# Fitting an antibody to an acidic, partly oily surface of 3-dehydroquinate dehydratase

This site on bacterial 3-dehydroquinate dehydratase posed a mixed chemical problem. Its helices and loops placed acidic side chains, which are costly to strip of water, beside hydrophobic ones that favor burial. An antibody Fv had to accommodate both.

Target sequence: MKKIAILNGPNLDRLGKREPEIYGHTTLADLEASLRAEFASTAELDFFQSNHEGALIDKIAVLADAKFDGIVINGAALTHTSVALRDALAGAHLPTVEVHISNIYKREEFRHTSLTAPIALAVISGLGLEGYFAAIRFLLKR

Starting Fv: VH: QVQLVQSGAEVKKPGASVKVSCKAFGYTFTDTETHWVRQAPGQGLEWVGWIYMFIPVARYAQKFQGRVTMTRDTSISTAYMELSRLRSDDTAVYYCARLSLDLGAALGSWGQGTMVTVSS VL: DIQMTQSPSSVSASVGDRVTIACQASQYVDYVLNWYQQRPGKAPQLLIYAATSLASGVPSRFSGSGSGTDFTLTINSLQPEDFATYYCQQSLSARSTFGGGTKLEIK

Here is the predicted structure of the unmutated complex.
């Protein structure tokens, strides 16, 4: 069974508790439960969320050492600011799909550039929580 | 333009259950919440709960916890609300409404309402 | 849960009057406060979202103001079609709540 990690960056632990006009009311815990139910027979899912850049970098190294089959990452704000996160993903050499719940191109100009997108196989933006499902399906069919 | 069409009026006895449907017509948005709001005769609006249409996540008002179940069938763009162990004070018009993210998470589209009458 | 308190519960006014309806949240709701108009026998309709933004097709005589916990709906120069019941609603919390409503009656 393929091992897929789902990484969520800063403030995504607040999903469903803030900014319902962007994200609605579904929580990160709700999303995780639903992803586990959907892929129970086809994938081993590992979830990790941190507000800390270094923790995400350390987690990526662990995933590489454990020979995971892919990464789904929502880097949140670090998407636009972190060369370190980009370099960690590049160095891991794991197939990576970048996900954004909102359409980042409808938001502030500083969100229009992704430092992590160039290392990803694909970027999914603006499909809400379905983007996570689509990213996992894509990685499983490789 | 999204239009929400609800199932017809229901008359039930105390202790029964009712299941109300809410079908979306026109261009449908799958990444949204369907909310249910009821209004007893002569009373204000009372929020019952929501269901997220993409994945089966729901939240209910505390007073309905354990008696209400919300489900959906995305293949026909339909949400359902089932209320069990009915009592006379459940007599109300039940509305479905769609959360509109582009309208600040407001309920932008409303169904026509379904009258549920509970009488012994 | 967040309690929404509307005042007044009813108001009598004449065509052409200016009416102000207040809504107070028991907890901070930022700007995620909506107003609905309900005419007798009809489903509610969205009037104002995000505290101050008019929904499509809503006349400019309607305005909303406030943030945090205290919000106001103002109707300038009432028209006959404005005699209805008005509800505020917070949608910040996963458990949304409505105010008790304000019935606007013709004097």
């Amino acid at each position: 069974m393929k091992k897929i990690a789902i990484l969520n960056g800063p403030n995504l632990d607040r999903l469903g508790k803030r900014e319902p006009e962007i994200y609605g009311h579904t929580t990160l815990a709700d999303l995780e439960a639903s992803l586990r139910a959907e892929f129970a027979s086809t994938a081993e899912l590992d979830f990790f969320q941190s507000n800390h850049e270094g923790a995400l970098i350390d987690k990526i190294a662990v995933l590489a050492d454990a020979k995971f089959d892919g990464i789904v990452i929502n880097g949140a704000a670090l998407t636009h600011t972190s060369v370190a996160l980009r370099d960690a993903l590049a160095g891991a050499h794991l197939p990576t799909v970048e996900v954004h719940i909102s359409n980042i191109y409808k938001r502030e100009e500083f969100r229009h550039t992704s430092l992590t997108a160039p290392i990803a196989l694909a970027v999914i933006s603006g499909l809400g929580l379905e983007g996570y499902f689509a990213a996992i399906r894509f990685l499983l069919k490789r | 333009q999204v239009q929400l069409v609800q199932s017809g009026a229901e008359v039930k006895k105390p202790g029964a259950s009712v299941k109300v449907s809410c079908k979306a017509f026109g261009y449908t948005f799958t990444d949204t919440e369907t909310h249910w709001v009821r209004q007893a005769p002569g009373q204000g609006l009372e929020w019952v709960g929501w269901i997220y249409m993409f994945i089966p996540v729901a939240r209910y008002a505390q007073k309905f916890q354990g008696r209400v179940t919300m489900t959906r069938d995305t293949s026909i763009s339909t949400a359902y609300m089932e209320l069990s162990r009915l009592r006379s004070d459940d007599t109300a018009v039940y509305y479905c409404a769609r959360l509109s993210l582009d309208l600040g998470a407001a309920l932008g589209s409303w169904g026509q309402g379904t009258m549920v009458t509970v009488s012994s | 849960d967040i309690q929404m308190t509307q005042s007044p519960s009813s108001v009598s006014a004449s065509v052409g009057d200016r009416v102000t309806i207040a809504c107070q949240a028991s907890q901070y709701v930022d700007y995620v406060l909506n107003w609905y108009q309900q005419r007798p026998g009809k489903a509610p309709q969205l009037l104002i979202y995000a505290a101050t933004s008019l929904a499509s097709g809503v006349p400019s005589r309607f305005s909303g103001s406030g943030s945090g916990t205290d919000f106001t709906l103002t109707i300038n120069s009432l028209q006959p079609e404005d005699f209805a019941t008005y509800y505020c609603q917070q949608s910040l919390s996963a458990r949304s709540t409505f105010g008790g409503g304000t019935k606007l009656e013709i004097k």

All structures and binding changes here came from computer prediction, and none was measured at the bench. HC and LC mark the binder's heavy and light chains, numbered sequentially along each; residues without a chain label belong to the target. Each mutant was built on, and compared with, the best design so far, called the baseline.

## 1. HC Leu101→Thr and HC Gly104→Tyr

With these CDR-H3 edits, predicted association deteriorated sharply. HC Leu101 had rested against Glu21, which HC Gly104 only grazed. The mutant could not be placed reliably on the target, so its contacts were unknown. A bulky ring replacing glycine may have disturbed the loop, but the edits were not separated. The start remained the baseline.

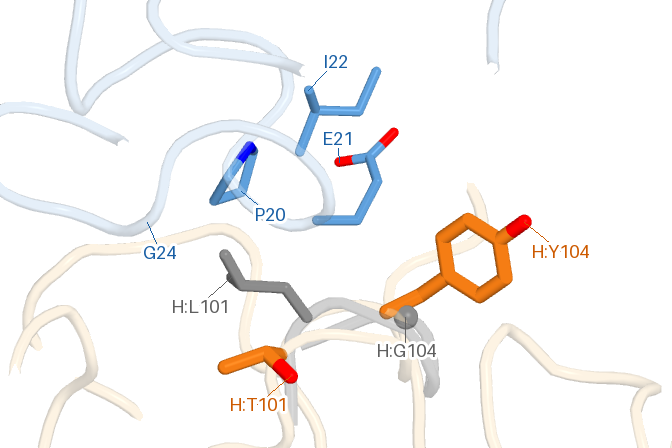
HC Leu101→Thr and HC Gly104→Tyr near Pro20, Glu21, Ile22 and Gly24, with old side chains gray, new ones orange and target residues blue. Dashes in these pictures mark polar contacts in a single prediction; the text goes by what most predictions agree on, which may be fewer bonds.

## 2. HC Asp31→Asn and HC Ile55→Leu

What this pair produced was tighter predicted binding. In CDR-H2, HC Leu55 met Ser34 and Phe133 just as isoleucine had. In CDR-H1, HC Asp31 had brushed Leu127 and Gly128, whereas asparagine brushed only Gly128. These contacts did not explain the gain, though removing a negative charge near an acidic surface may have helped. Both edits were carried forward.

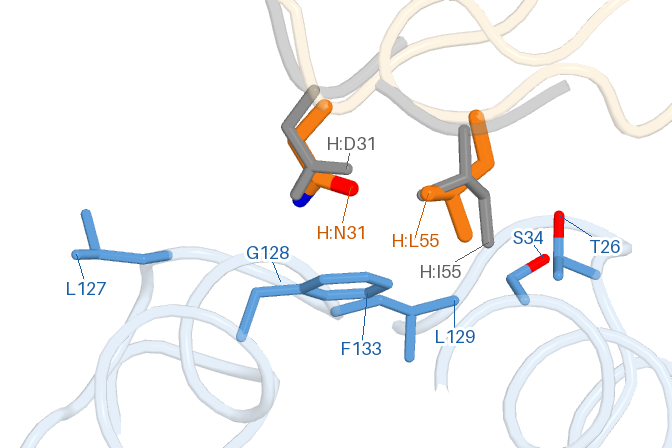
HC Ile55→Leu and HC Asp31→Asn with Ser34, Leu127, Gly128 and Phe133.

## 3. HC Arg59→Gln and HC Leu101→Ile

The computed change in binding for these edits was a decrease. HC Arg59 had formed a salt bridge from CDR-H2 to Asp30, while glutamine found no lasting partner. HC Ile101 leaned on Ile22 instead of Glu21, and LC Val32 lost contact with Pro20. Losing the charge pair was a plausible cause, alongside the shifted packing. Neither edit was kept.

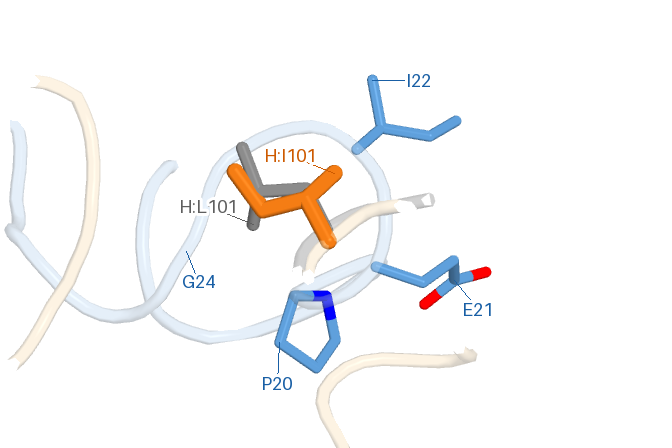
HC Leu101→Ile beside Pro20, Glu21, Ile22 and Gly24.

## 4. HC Glu33→Arg and LC Leu92→Lys

With these edits, modelled association became far weaker. HC Glu33 in CDR-H1 had lain against His25 and hydrogen-bonded to both its backbone and side chain, while LC Leu92 in CDR-L3 had covered Pro20. No dependable arrangement emerged for the mutant. Arginine probably could not replace glutamate as a hydrogen-bond acceptor, and lysine may have suited the proline ring poorly. The baseline stood.

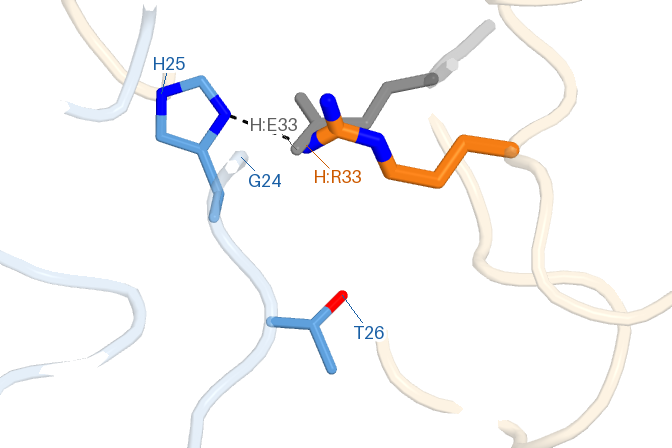
HC Glu33→Arg with Gly24, His25 and Thr26.

## 5. HC Leu55→Phe and LC Tyr31→Lys

These edits produced stronger predicted binding. Where leucine had reached Ser34 and Phe133, HC Phe55 also reached Thr26, Asp30, Leu31 and Leu129. LC position 31, in CDR-L1, made no steady contact before or after, and HC Leu101 lost its packing against Glu21. The broad aromatic ring likely filled the space between target helices better, although its effect was not isolated. Both edits entered the baseline.

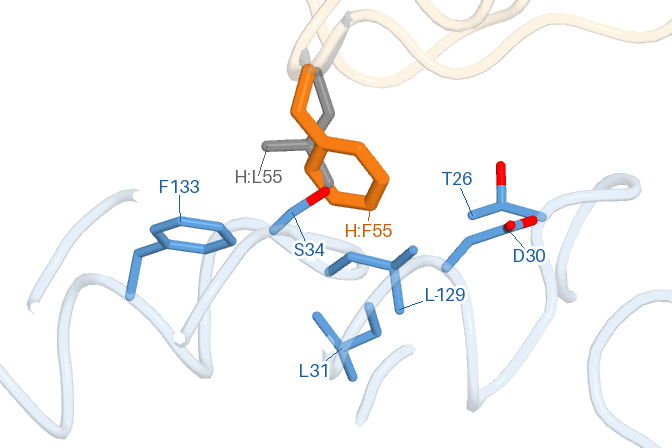
HC Leu55→Phe among Thr26, Asp30, Leu31, Ser34, Leu129 and Phe133.

## 6. HC Val57→Asn and HC Leu101→Asn

For these two asparagines, the predicted result was a decrease in binding. HC Asn57 in CDR-H2 retained valine's contact with Asp30 and added hydrogen bonds to Thr26 and Asp30. HC Asn101 lost leucine's light contacts with Pro20, Glu21, Ile22 and Gly24. New hydrogen bonds must repay the cost of taking polar groups out of water, and these perhaps did not. Both edits were dropped.

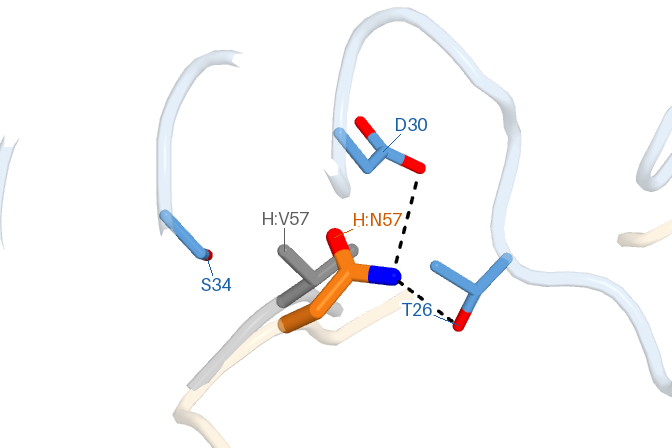
HC Val57→Asn near Thr26, Asp30 and Ser34.

## 7. HC Pro56→Gly

With this single CDR-H2 edit, predicted association improved. Neither residue made a steady target contact, although HC Leu101 regained its packing against Glu21. Proline restricts the backbone and glycine frees it, so the loop may have settled more comfortably around neighboring HC Phe55. The edit joined the baseline.

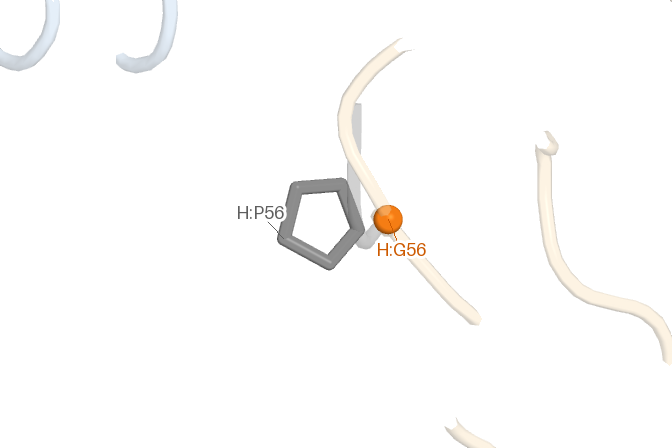
HC Pro56→Gly, with no target residue close enough to be drawn.

## 8. HC Tyr52→Val and HC Phe54→Lys

What these CDR-H2 edits produced was much weaker predicted binding. HC Tyr52 had packed against Leu129, whereas valine merely skimmed Thr26. HC Lys54 exchanged phenylalanine's contacts with Glu130 and Phe133 for a salt bridge to Glu130, but lay near positively charged Arg137. HC Thr30 lost its hydrogen bond to Glu130, and HC Phe55 lost Thr26 and Asp30. One charge pair apparently could not offset the lost packing. The baseline was retained.

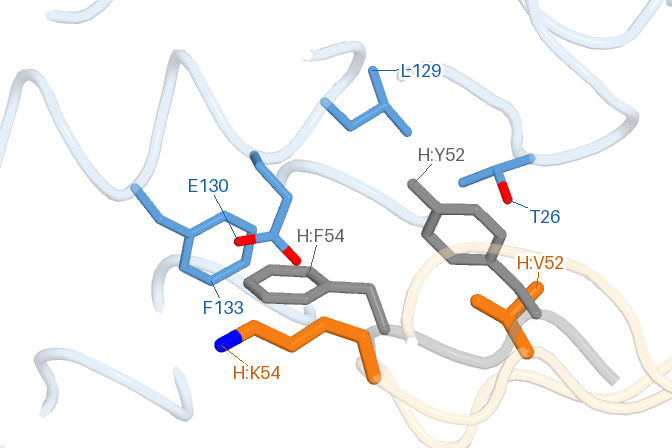
HC Phe54→Lys and HC Tyr52→Val with Thr26, Leu129, Glu130 and Phe133.

## 9. LC Val32→Ile

The computed change in binding for this CDR-L1 edit was essentially none. Both side chains sat against Pro20, suggesting that the extra carbon was tolerated but added little. Valine stayed.

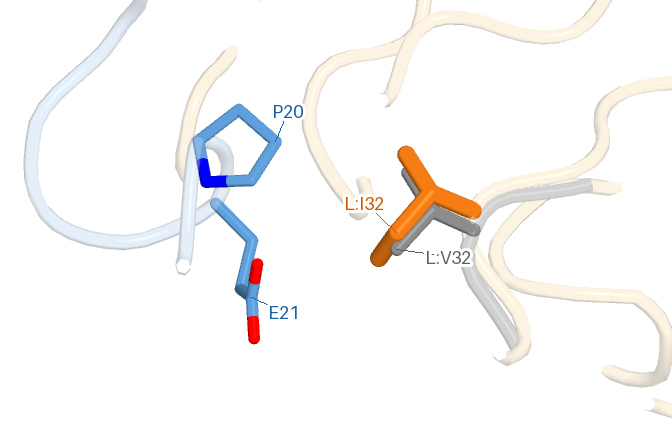
LC Val32→Ile beside Pro20 and Glu21.

## 10. HC Asn31→Glu and HC Leu101→Asp

With two added acids, predicted association fell steeply. HC Asn31 had lightly touched Leu127, Gly128 and Leu129; glutamate instead brought its charge close to Glu130. HC Asp101 gave up the contact with Glu21, and HC Leu99 lost its packing against His25. Repulsion from the target's carboxylates was a reasonable inference at both positions. Neither edit was adopted.

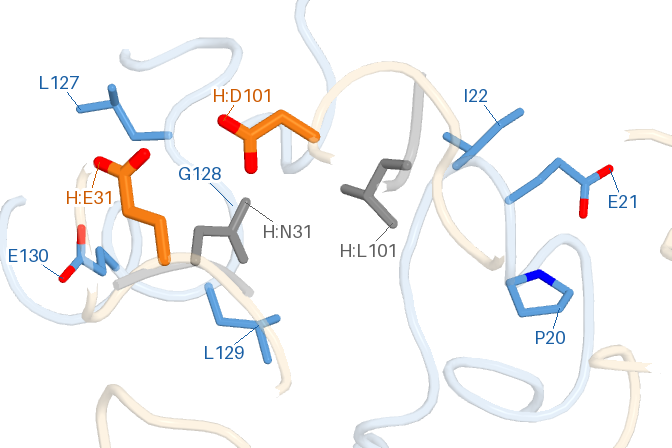
HC Asn31→Glu and HC Leu101→Asp with Pro20 through Ile22 and Leu127 through Glu130.

## 11. HC Asn31→Asp and HC Tyr52→Asn

This combination produced far weaker modelled binding. HC Asp31 lost asparagine's glancing contacts, and HC Asn52 traded packing against Leu129 for a hydrogen bond to Thr26. Elsewhere, HC Thr30 parted from Glu130, HC Phe55 from Asp30, and HC Leu99 from His25. Removing the ring while restoring a negative charge may have loosened the wider interface. The baseline was unchanged.

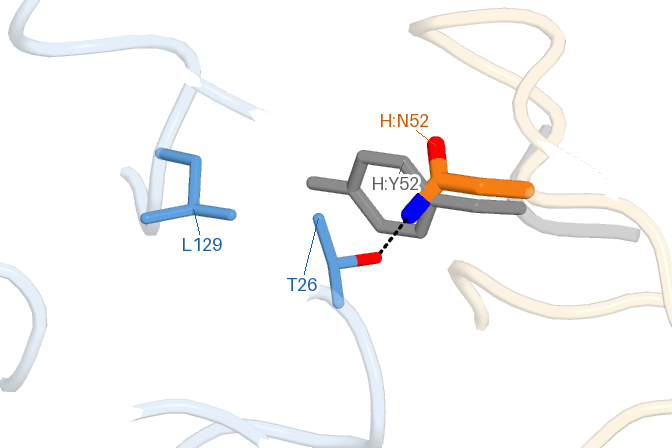
HC Tyr52→Asn near Thr26 and Leu129.

## 12. HC Tyr52→Asn and HC Phe55→Leu

The expected effect of this pair on binding was a decrease. HC Asn52 again bonded to Thr26 in place of covering Leu129. HC Leu55 kept Thr26, Leu129 and Phe133 but no longer reached Asp30, Leu31 or Ser34. Reduced packing at either position could have explained the loss, and both aromatic residues stayed in the baseline.

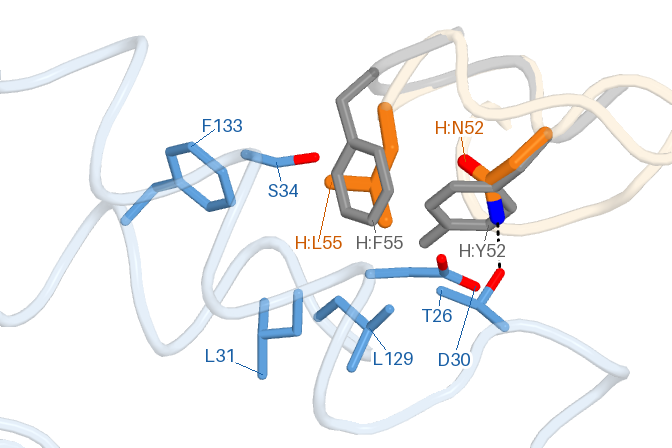
HC Phe55→Leu and HC Tyr52→Asn among Thr26, Asp30, Leu31, Ser34, Leu129 and Phe133.

## 13. HC Trp50→His and HC Arg59→His

With two histidines in CDR-H2, predicted association deteriorated greatly. HC His50 still met His25, though with a smaller ring than tryptophan's. HC His59 only grazed His25 and Asp30, giving up the salt bridge, and HC Leu99 lost contact with His25. Histidine is shorter than arginine and mostly neutral, so, like glutamine, it probably served Asp30 poorly. Both edits were set aside.

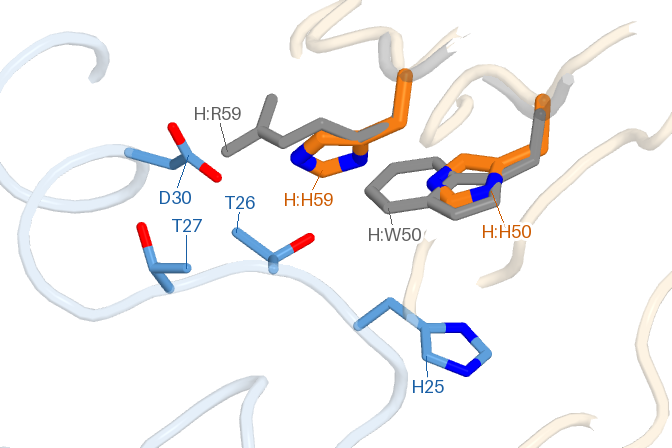
HC Trp50→His and HC Arg59→His with His25, Thr26, Thr27 and Asp30.

## 14. HC Asn31→Asp and LC Ala94→Ser

What these edits produced was a large drop in predicted binding. HC Asp31 replaced faint contacts with packing against Gly128 and a hydrogen bond to its backbone. LC Ser94 in CDR-L3 settled against His25, which alanine had scarcely reached. The closer contacts did not explain the drop, although an acid at HC position 31 again accompanied the poorer design. Neither edit was kept.

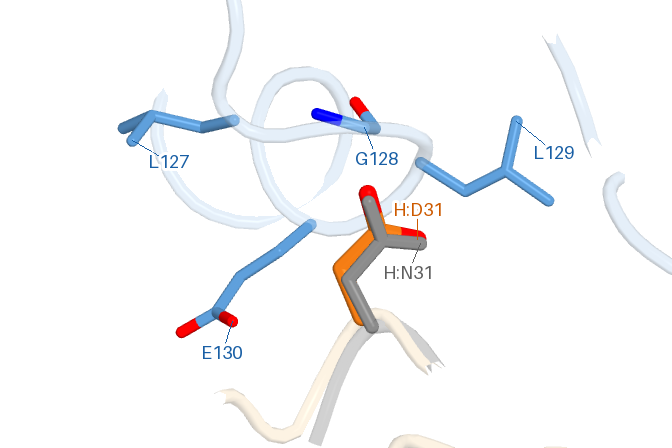
HC Asn31→Asp beside Leu127, Gly128, Leu129 and Glu130.

## What the predictions favored

Mutant 7 was the best overall, with far better predicted binding than the start. It carried HC Asp31→Asn, HC Ile55→Phe, HC Pro56→Gly and LC Tyr31→Lys, and its interface was modelled with confidence.

Final Fv: VH: QVQLVQSGAEVKKPGASVKVSCKAFGYTFTNTETHWVRQAPGQGLEWVGWIYMFFGVARYAQKFQGRVTMTRDTSISTAYMELSRLRSDDTAVYYCARLSLDLGAALGSWGQGTMVTVSS VL: DIQMTQSPSSVSASVGDRVTIACQASQYVDKVLNWYQQRPGKAPQLLIYAATSLASGVPSRFSGSGSGTDFTLTINSLQPEDFATYYCQQSLSARSTFGGGTKLEIK

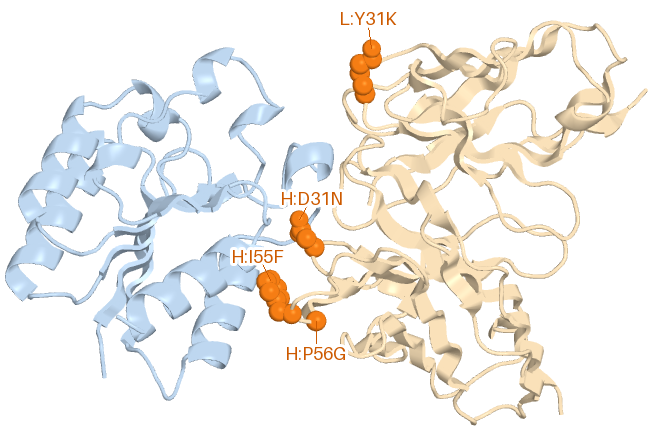
The whole final complex, with the target pale blue, the binder pale orange and side chains that differ from the start as orange spheres.

The predictions favored aromatic side chains at HC positions 52, 54 and 55 over the patch around Leu129 and Phe133, with glycine next door at HC position 56. Asp30 was best served by HC Arg59 for charge pairing and nonpolar HC Val57 for packing, while HC Thr30 offered Glu130 a hydrogen bond.

His25 formed a second center, hydrogen-bonded by HC Glu33 and the backbones of LC Ser91 and LC Ser93, and enclosed by HC Trp50 and HC Leu99. Nearby, aliphatic side chains were favored: HC Leu101 against Glu21, and HC Ala105, LC Leu92 and either valine or isoleucine at LC position 32 against Pro20.

The predictions disfavored acids at HC positions 31 and 101, charge reversal at HC position 33, loss of the Asp30 salt bridge, and trading aromatic packing for a lone polar contact. Because these warnings came from paired edits, each position's share remained uncertain.